Side-chain replacements in a minibinder for a DUF4102 protein

Our target is a bacterial DUF4102 domain-containing protein.

Target sequence: MRKVINGKTYRTHTAQLIVTLPSPFPKTDNKWHETRLYRNQRGAYFLAGEGGASSRWAKITPSGAIAGEGIEPISKDEALAYAKYAGLSLNRFARAGFEPVEGH

Starting binder sequence: SEAERELEELARSSSLEEVQSILAFYMSFGKRASAAFLSPDASPAMRRFVEIISRGEVSPLEIVLILLNMIERKRAQ

Structure prediction before any mutation:
């Protein structure tokens, strides 16, 4: 998935997947979603996912809401909150992202 | 802030199951969480949660940390 938002490009296939967020809704529910947290090589965080007509990824049409997909840039603080919800510790969150590592 | 205090009190006065449901709802909708996504049968606690966060005075990080900390406290009791 790829989107340009405020002049910046977000691509799921070149970003590091940090975690997939749990969804309590079954795929038969319009609230169902699958949302993944990414960090790109510039250190920007974003969500990418898809979901039903009553999810955060819903697409609004003139005839109503339908299933959709998208990308949402988020702050590091938001990314940390989502990572904690998914069960990552602060240490694992730091290591799951692209950290500046001088030895490599 | 006043909204942070209200959220903490809501979580404290709610059951473990209610707090878990509120967190799951928030994670499904994020910043889009609003009364429009509540079922007609939504609990008073869930409706109060939406009212509190609709003011935009509590950051996503603060929302998640308050709810998670309360879940941990309730499980330890």
């Amino acid at each position: 998935m790829r989107k340009v938002i405020n002049g910046k490009t977000y691509r799921t296939h070149t970003a590091q997947l940090i975690v997939t967020l749990p969804s309590p809704f079954p795929k038969t529910d319009n609230k169902w979603h699958e949302t993944r947290l990414y960090r790109n090589q510039r250190g920007a965080y974003f969500l990418a996912g898809e979901g039903g007509a009553s999810s955060r990824w819903a697409k609004i049409t003139p005839s109503g809401a339908i299933a959709g997909e998208g990308i949402e840039p988020i702050s590091k603080d938001e990314a940390l909150a989502y990572a904690k919800y998914a069960g990552l510790s602060l240490n694992r969150f730091a290591r799951a992202g692209f950290e500046p590592v001088e030895g490599h | 802030s006043e909204a942070e205090r209200e959220l903490e009190e809501l979580a404290r006065s709610s059951s473990l199951e209610e707090v878990q449901s509120i967190l799951a709802f928030y994670m499904s909708f994020g910043k889009r969480a609003s009364a429009a996504f509540l079922s007609p049968d939504a609990s008073p606690a869930m409706r109060r949660f939406v009212e509190i966060i609709s003011r935009g005075e509590v950051s996503p990080l603060e929302i998640v940390l308050i709810l998670l900390n309360m879940i941990e406290r309730k499980r330890a009791q």

The structures and binding effects here are all model predictions, and experiments might show something different.

1. We begin with Leu61His, in the binder's fourth helix, where leucine lay against the target's Asp77 and Leu80. Relative to the starting design, this replacement made the predicted interaction stronger. Histidine rested against Asp77 and Glu78, and binder Val64 gained contact with target Tyr82. A polar ring probably suited these acidic neighbours better, and we kept His61.

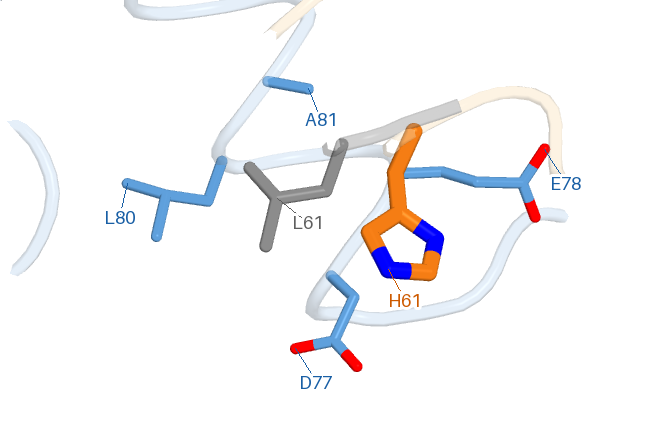
Leu61His with target Asp77, Glu78, Leu80 and Ala81, showing the old side chain in gray, the new one in orange and target residues in blue. Dashes in these pictures mark polar contacts in a single prediction; the discussion ignores those that don't recur across predictions.

2. One turn along, Leu65Asp changed a residue that touched target Ala81. The mutant was predicted to hold the target less firmly than the best design so far. Aspartate formed a salt bridge with target Lys84, but the binder shifted, and its Ser28 and Phe29 lost contacts. The new charge pair apparently could not repay that disturbance, so Leu65 stayed.

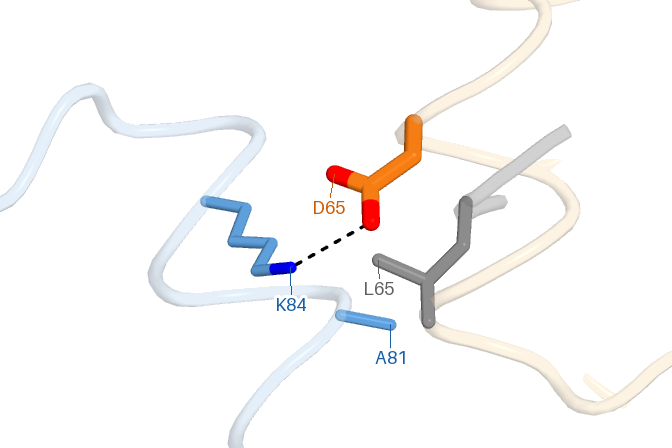
Leu65Asp with target Ala81 and Lys84.

3. In the binder's second helix, Leu23Met replaced a leucine resting on target Tyr85. The modelled complex seemed about as tightly bound as before. Methionine reached the same tyrosine, while contacts elsewhere came and went. Either hydrophobic side chain seemed adequate, and we retained Leu23.

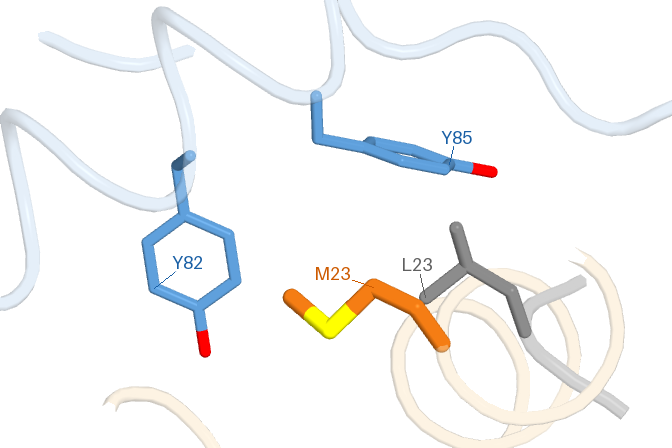
Leu23Met with target Tyr82 and Tyr85.

4. Met27Arg involved the same helix, where methionine nestled against target Tyr82 and Tyr85 and its backbone hydrogen-bonded to Arg56. Relative to the best design so far, the predicted interaction was far weaker. The mutant could not be placed reliably on the target. Perhaps this aromatic patch, with Arg56 nearby, disfavored a positive charge. Met27 remained.

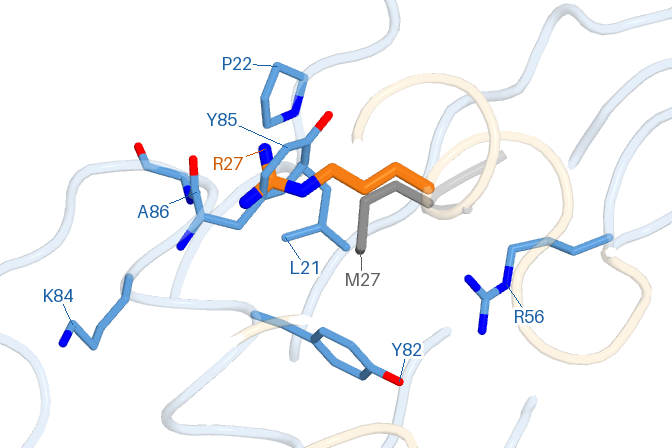
Met27Arg laid onto the earlier design's pose, with target residues including Arg56, Tyr82 and Tyr85.

5. Next door came Ser28Ala. The binder's serine touched target Phe25, hydrogen-bonded to the backbone of Lys31, and shared a backbone-to-backbone hydrogen bond with Arg56. With alanine, the binder was predicted to hold the target more firmly. The Lys31 bond disappeared, but the other contacts survived. Alanine favors helices and suits an aromatic neighbour, which may have outweighed the loss. We carried Ala28 forward.

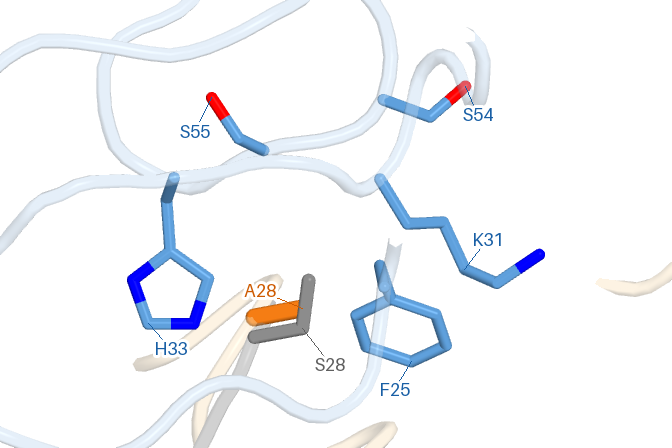
Ser28Ala with target Phe25, Lys31, His33, Ser54 and Ser55.

6. His61Leu put leucine back in the fourth helix, where histidine had been touching target Asp77 and Glu78. The modelled complex seemed much more loosely bound. Leucine reached only Asp77, while binder Ala24 lost target Phe25 and binder Val64 lost target Tyr82. This again suggested that the acidic patch preferred histidine, and His61 stayed.

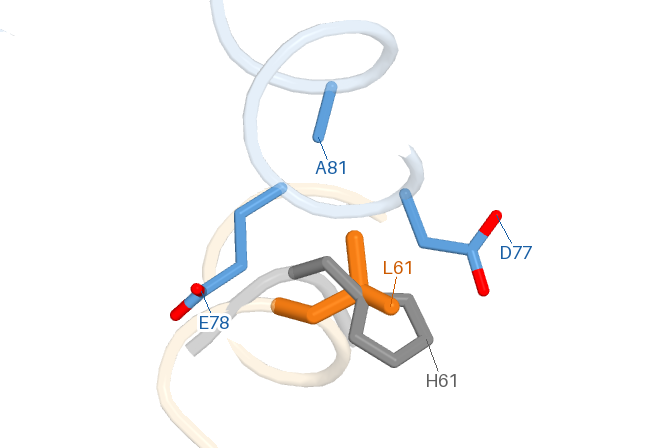
His61Leu with target Asp77, Glu78 and Ala81.

7. Arg32Ser took us to a binder loop, where arginine hydrogen-bonded to the backbone of target Ser55. Compared with the best design so far, the replacement weakened the predicted interaction. Serine made no lasting contact with the target, presumably because it was too short to span the gap. We kept Arg32.

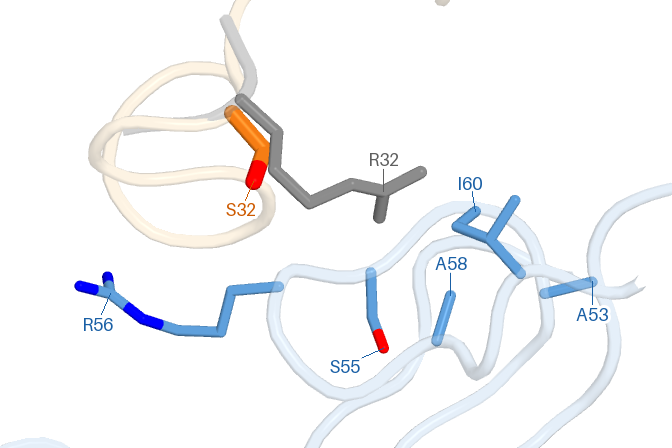
Arg32Ser with target Ala53, Ser55, Arg56, Ala58 and Ile60.

8. Val64Asn changed a fourth-helix residue seated against target Ala81 and Tyr82. The mutant was predicted to hold the target far less firmly. Asparagine hydrogen-bonded to Glu78 and Tyr82 but left Ala81, and contacts rearranged elsewhere, with binder Met27 losing target Tyr85. Polar bonds seemed a poor substitute for valine's hydrophobic fit, so Val64 remained.

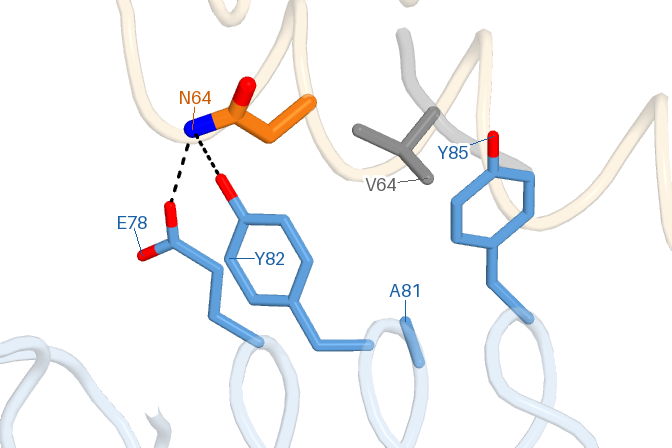
Val64Asn with target Glu78, Ala81, Tyr82 and Tyr85.

9. Farther along that helix, Leu68Met replaced a leucine lying against target Lys84 and Tyr85. The modelled complex seemed far more loosely bound, and no dependable arrangement emerged. Leucine's branched shape may have mattered, but the contacts did not explain so large an effect from so mild a change. Leu68 stayed.

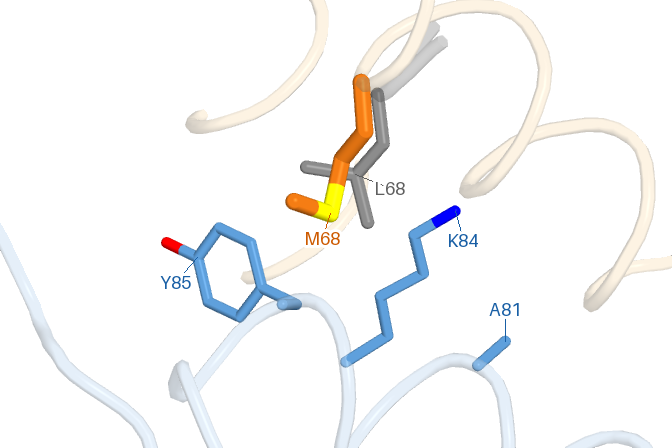
Leu68Met with target Ala81, Lys84 and Tyr85.

10. Gly30Glu added a side chain in the loop after the binder's second helix, where glycine only grazed target Arg56. Against the best design so far, the predicted interaction was much weaker. The mutant's position on the target was uncertain. Although an acid might pair with arginine, the loop may have needed glycine's small size or unusual backbone angles. We kept Gly30.

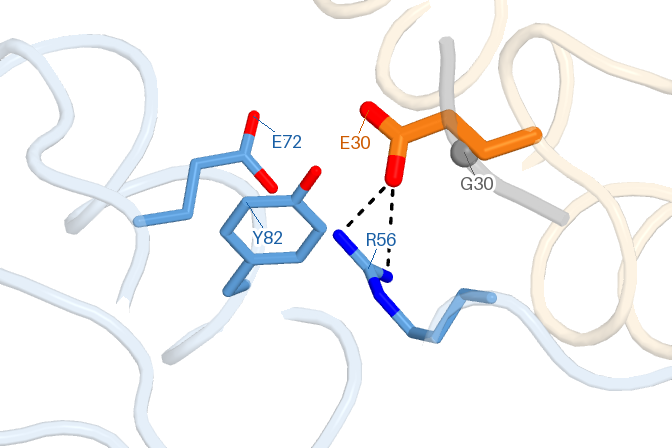
Gly30Glu with target Arg56, Glu72 and Tyr82.

11. Phe29Tyr added a hydroxyl to a second-helix ring that leaned on target Lys31 and Ser54. The binder was predicted to hold the target less firmly. Tyrosine kept those contacts and even hydrogen-bonded to the backbone of Ser54, so the contacts alone did not explain the decline. Stripping water from the hydroxyl may have cost more than the bond returned. We set this mutant aside.

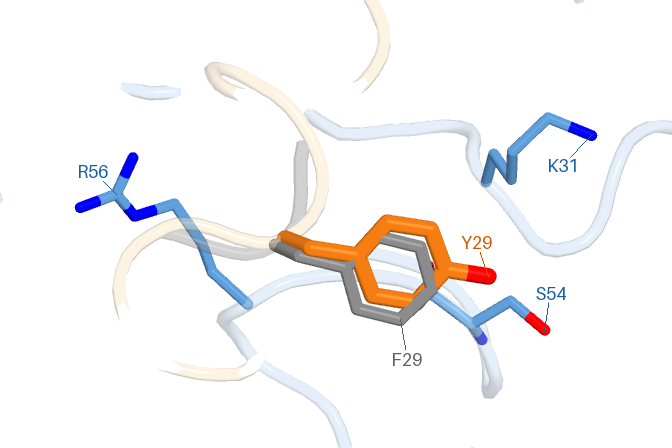
Phe29Tyr with target Lys31, Ser54 and Arg56.

12. Gly30Asp placed a shorter acid at the binder's loop glycine, which just brushed target Arg56. The modelled complex seemed much more loosely bound. As with glutamate, there was no trustworthy placement on the target. Both results fitted a need for glycine, though the negative charge itself could have been responsible. Gly30 remained.

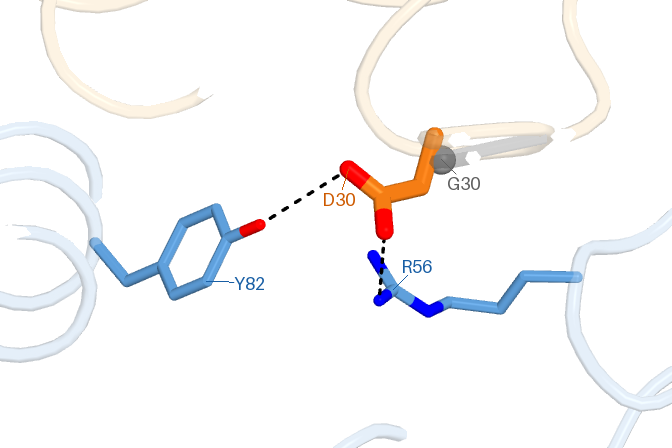
Gly30Asp with target Arg56 and Tyr82.

13. Back in the second helix, Ala24Met enlarged a residue that touched target Pro24 and Phe25. Relative to the best design so far, it made the predicted interaction weaker. Methionine kept Pro24 but lost Phe25, although binder Asn69 gained a hydrogen bond to target Lys84. The long side chain probably fitted poorly against this target loop, and we did not adopt it.

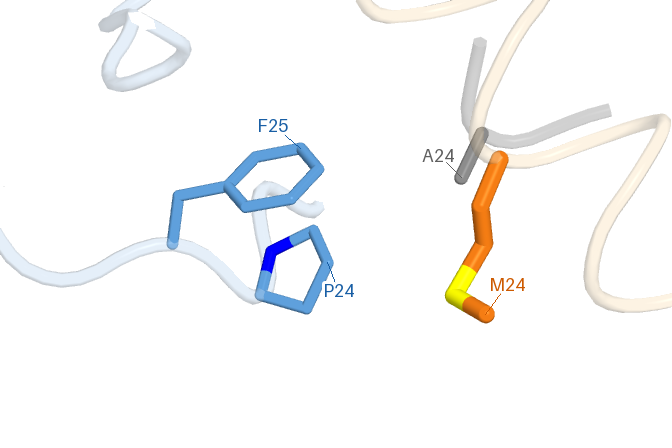
Ala24Met with target Pro24 and Phe25.

14. Ala24Asp changed the same binder alanine beside target Pro24 and Phe25. This mutant was predicted to hold the target more firmly. Aspartate preserved those contacts and added a hydrogen bond to target Tyr85. It seemed short enough to fit while offering the tyrosine's hydroxyl a partner, and Asp24 joined the best design so far.

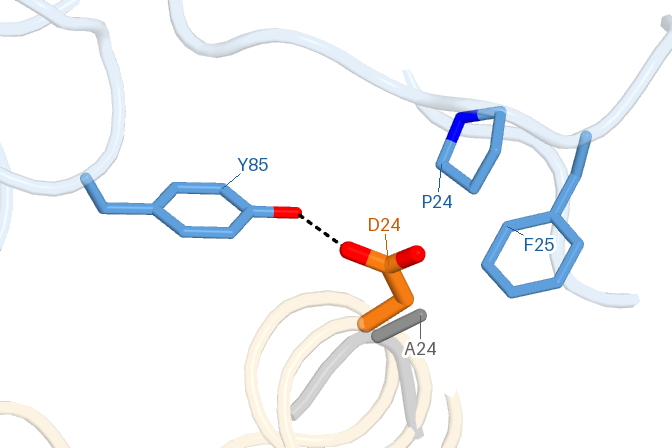
Ala24Asp with target Pro24, Phe25 and Tyr85.

15. Phe29Met returned to the second-helix ring that rested on target Lys31 and Ser54. The modelled complex seemed far more tightly bound. Methionine kept only Ser54, but the binder's own Phe25 now met target Lys31, and its Arg32 gained a hydrogen bond to the backbone of target Ala53. A flexible side chain may have let its neighbours settle better than either aromatic ring had. We carried Met29 forward.

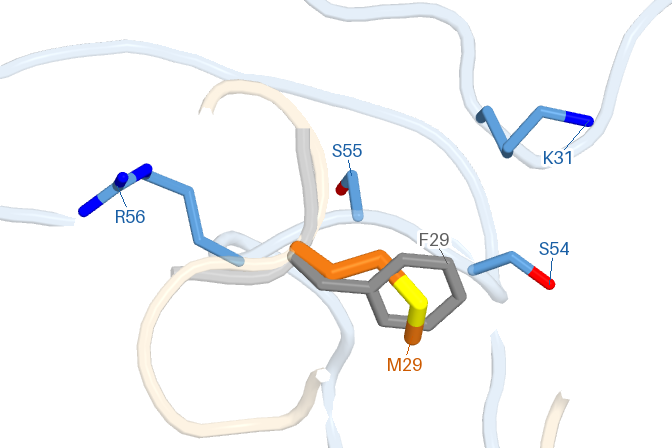
Phe29Met with target Lys31, Ser54, Ser55 and Arg56.

16. Val64Arg replaced the fourth-helix valine touching target Ala81 and Tyr82. Relative to the best design so far, the predicted interaction was far weaker. Arginine formed salt bridges with target Glu72 and Glu78 and hydrogen-bonded to Tyr82, but it also approached the like-charged Arg56. Binder Asp24, Pro60 and Leu65 lost contacts. As with asparagine, polar bonds apparently could not replace compact hydrophobic packing, so Val64 stayed.

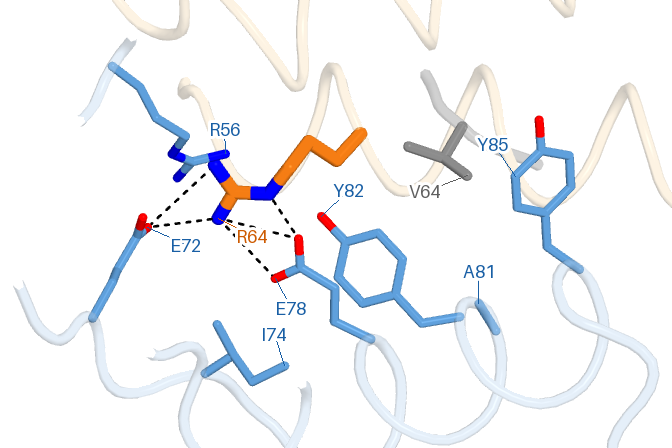
Val64Arg with target residues including Arg56, Glu72, Glu78, Ala81 and Tyr82.

The best design overall was Ala24Asp/Ser28Ala/Phe29Met/Leu61His. It was predicted to bind far better than the starting design, with a confidently modelled interface.

Final binder sequence: SEAERELEELARSSSLEEVQSILDFYMAMGKRASAAFLSPDASPAMRRFVEIISRGEVSPHEIVLILLNMIERKRAQ

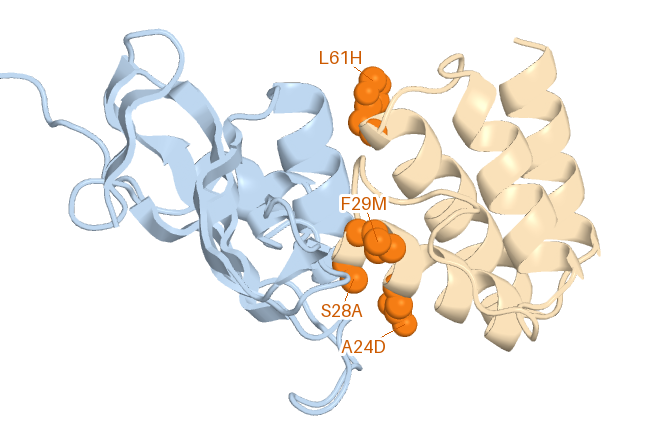
The whole final complex, with the target in pale blue, the binder in pale orange and the side chains that differ from the start as orange spheres.

So what did this target want? Along its helix bearing Ala81, Tyr82, Lys84 and Tyr85, the predictions favored hydrophobic binder residues: Met27, a compact Val64, Leu65 and Leu68, with leucine or methionine at position 23. Beside that patch they favored particular polar partners, with binder His61 against target Asp77 and Glu78, and binder Asp24 bonding to target Tyr85.

Against the target's loops, the predictions favored a small Ala28, a flexible Met29, glycine at position 30, and a long Arg32 reaching the backbone of target Ala53 and Ser55. The backbones of binder residues 27 and 28 also bonded to target Arg56.

They argued against charged or polar substitutes at binder positions 27, 64 and 65, acids at 30, aromatic rings at 29, serine at 32, leucine at 61, and methionine at 24 or 68. Above all, a new hydrogen bond or salt bridge was no guarantee of better predicted binding, and was most clearly favored when the surrounding packing survived.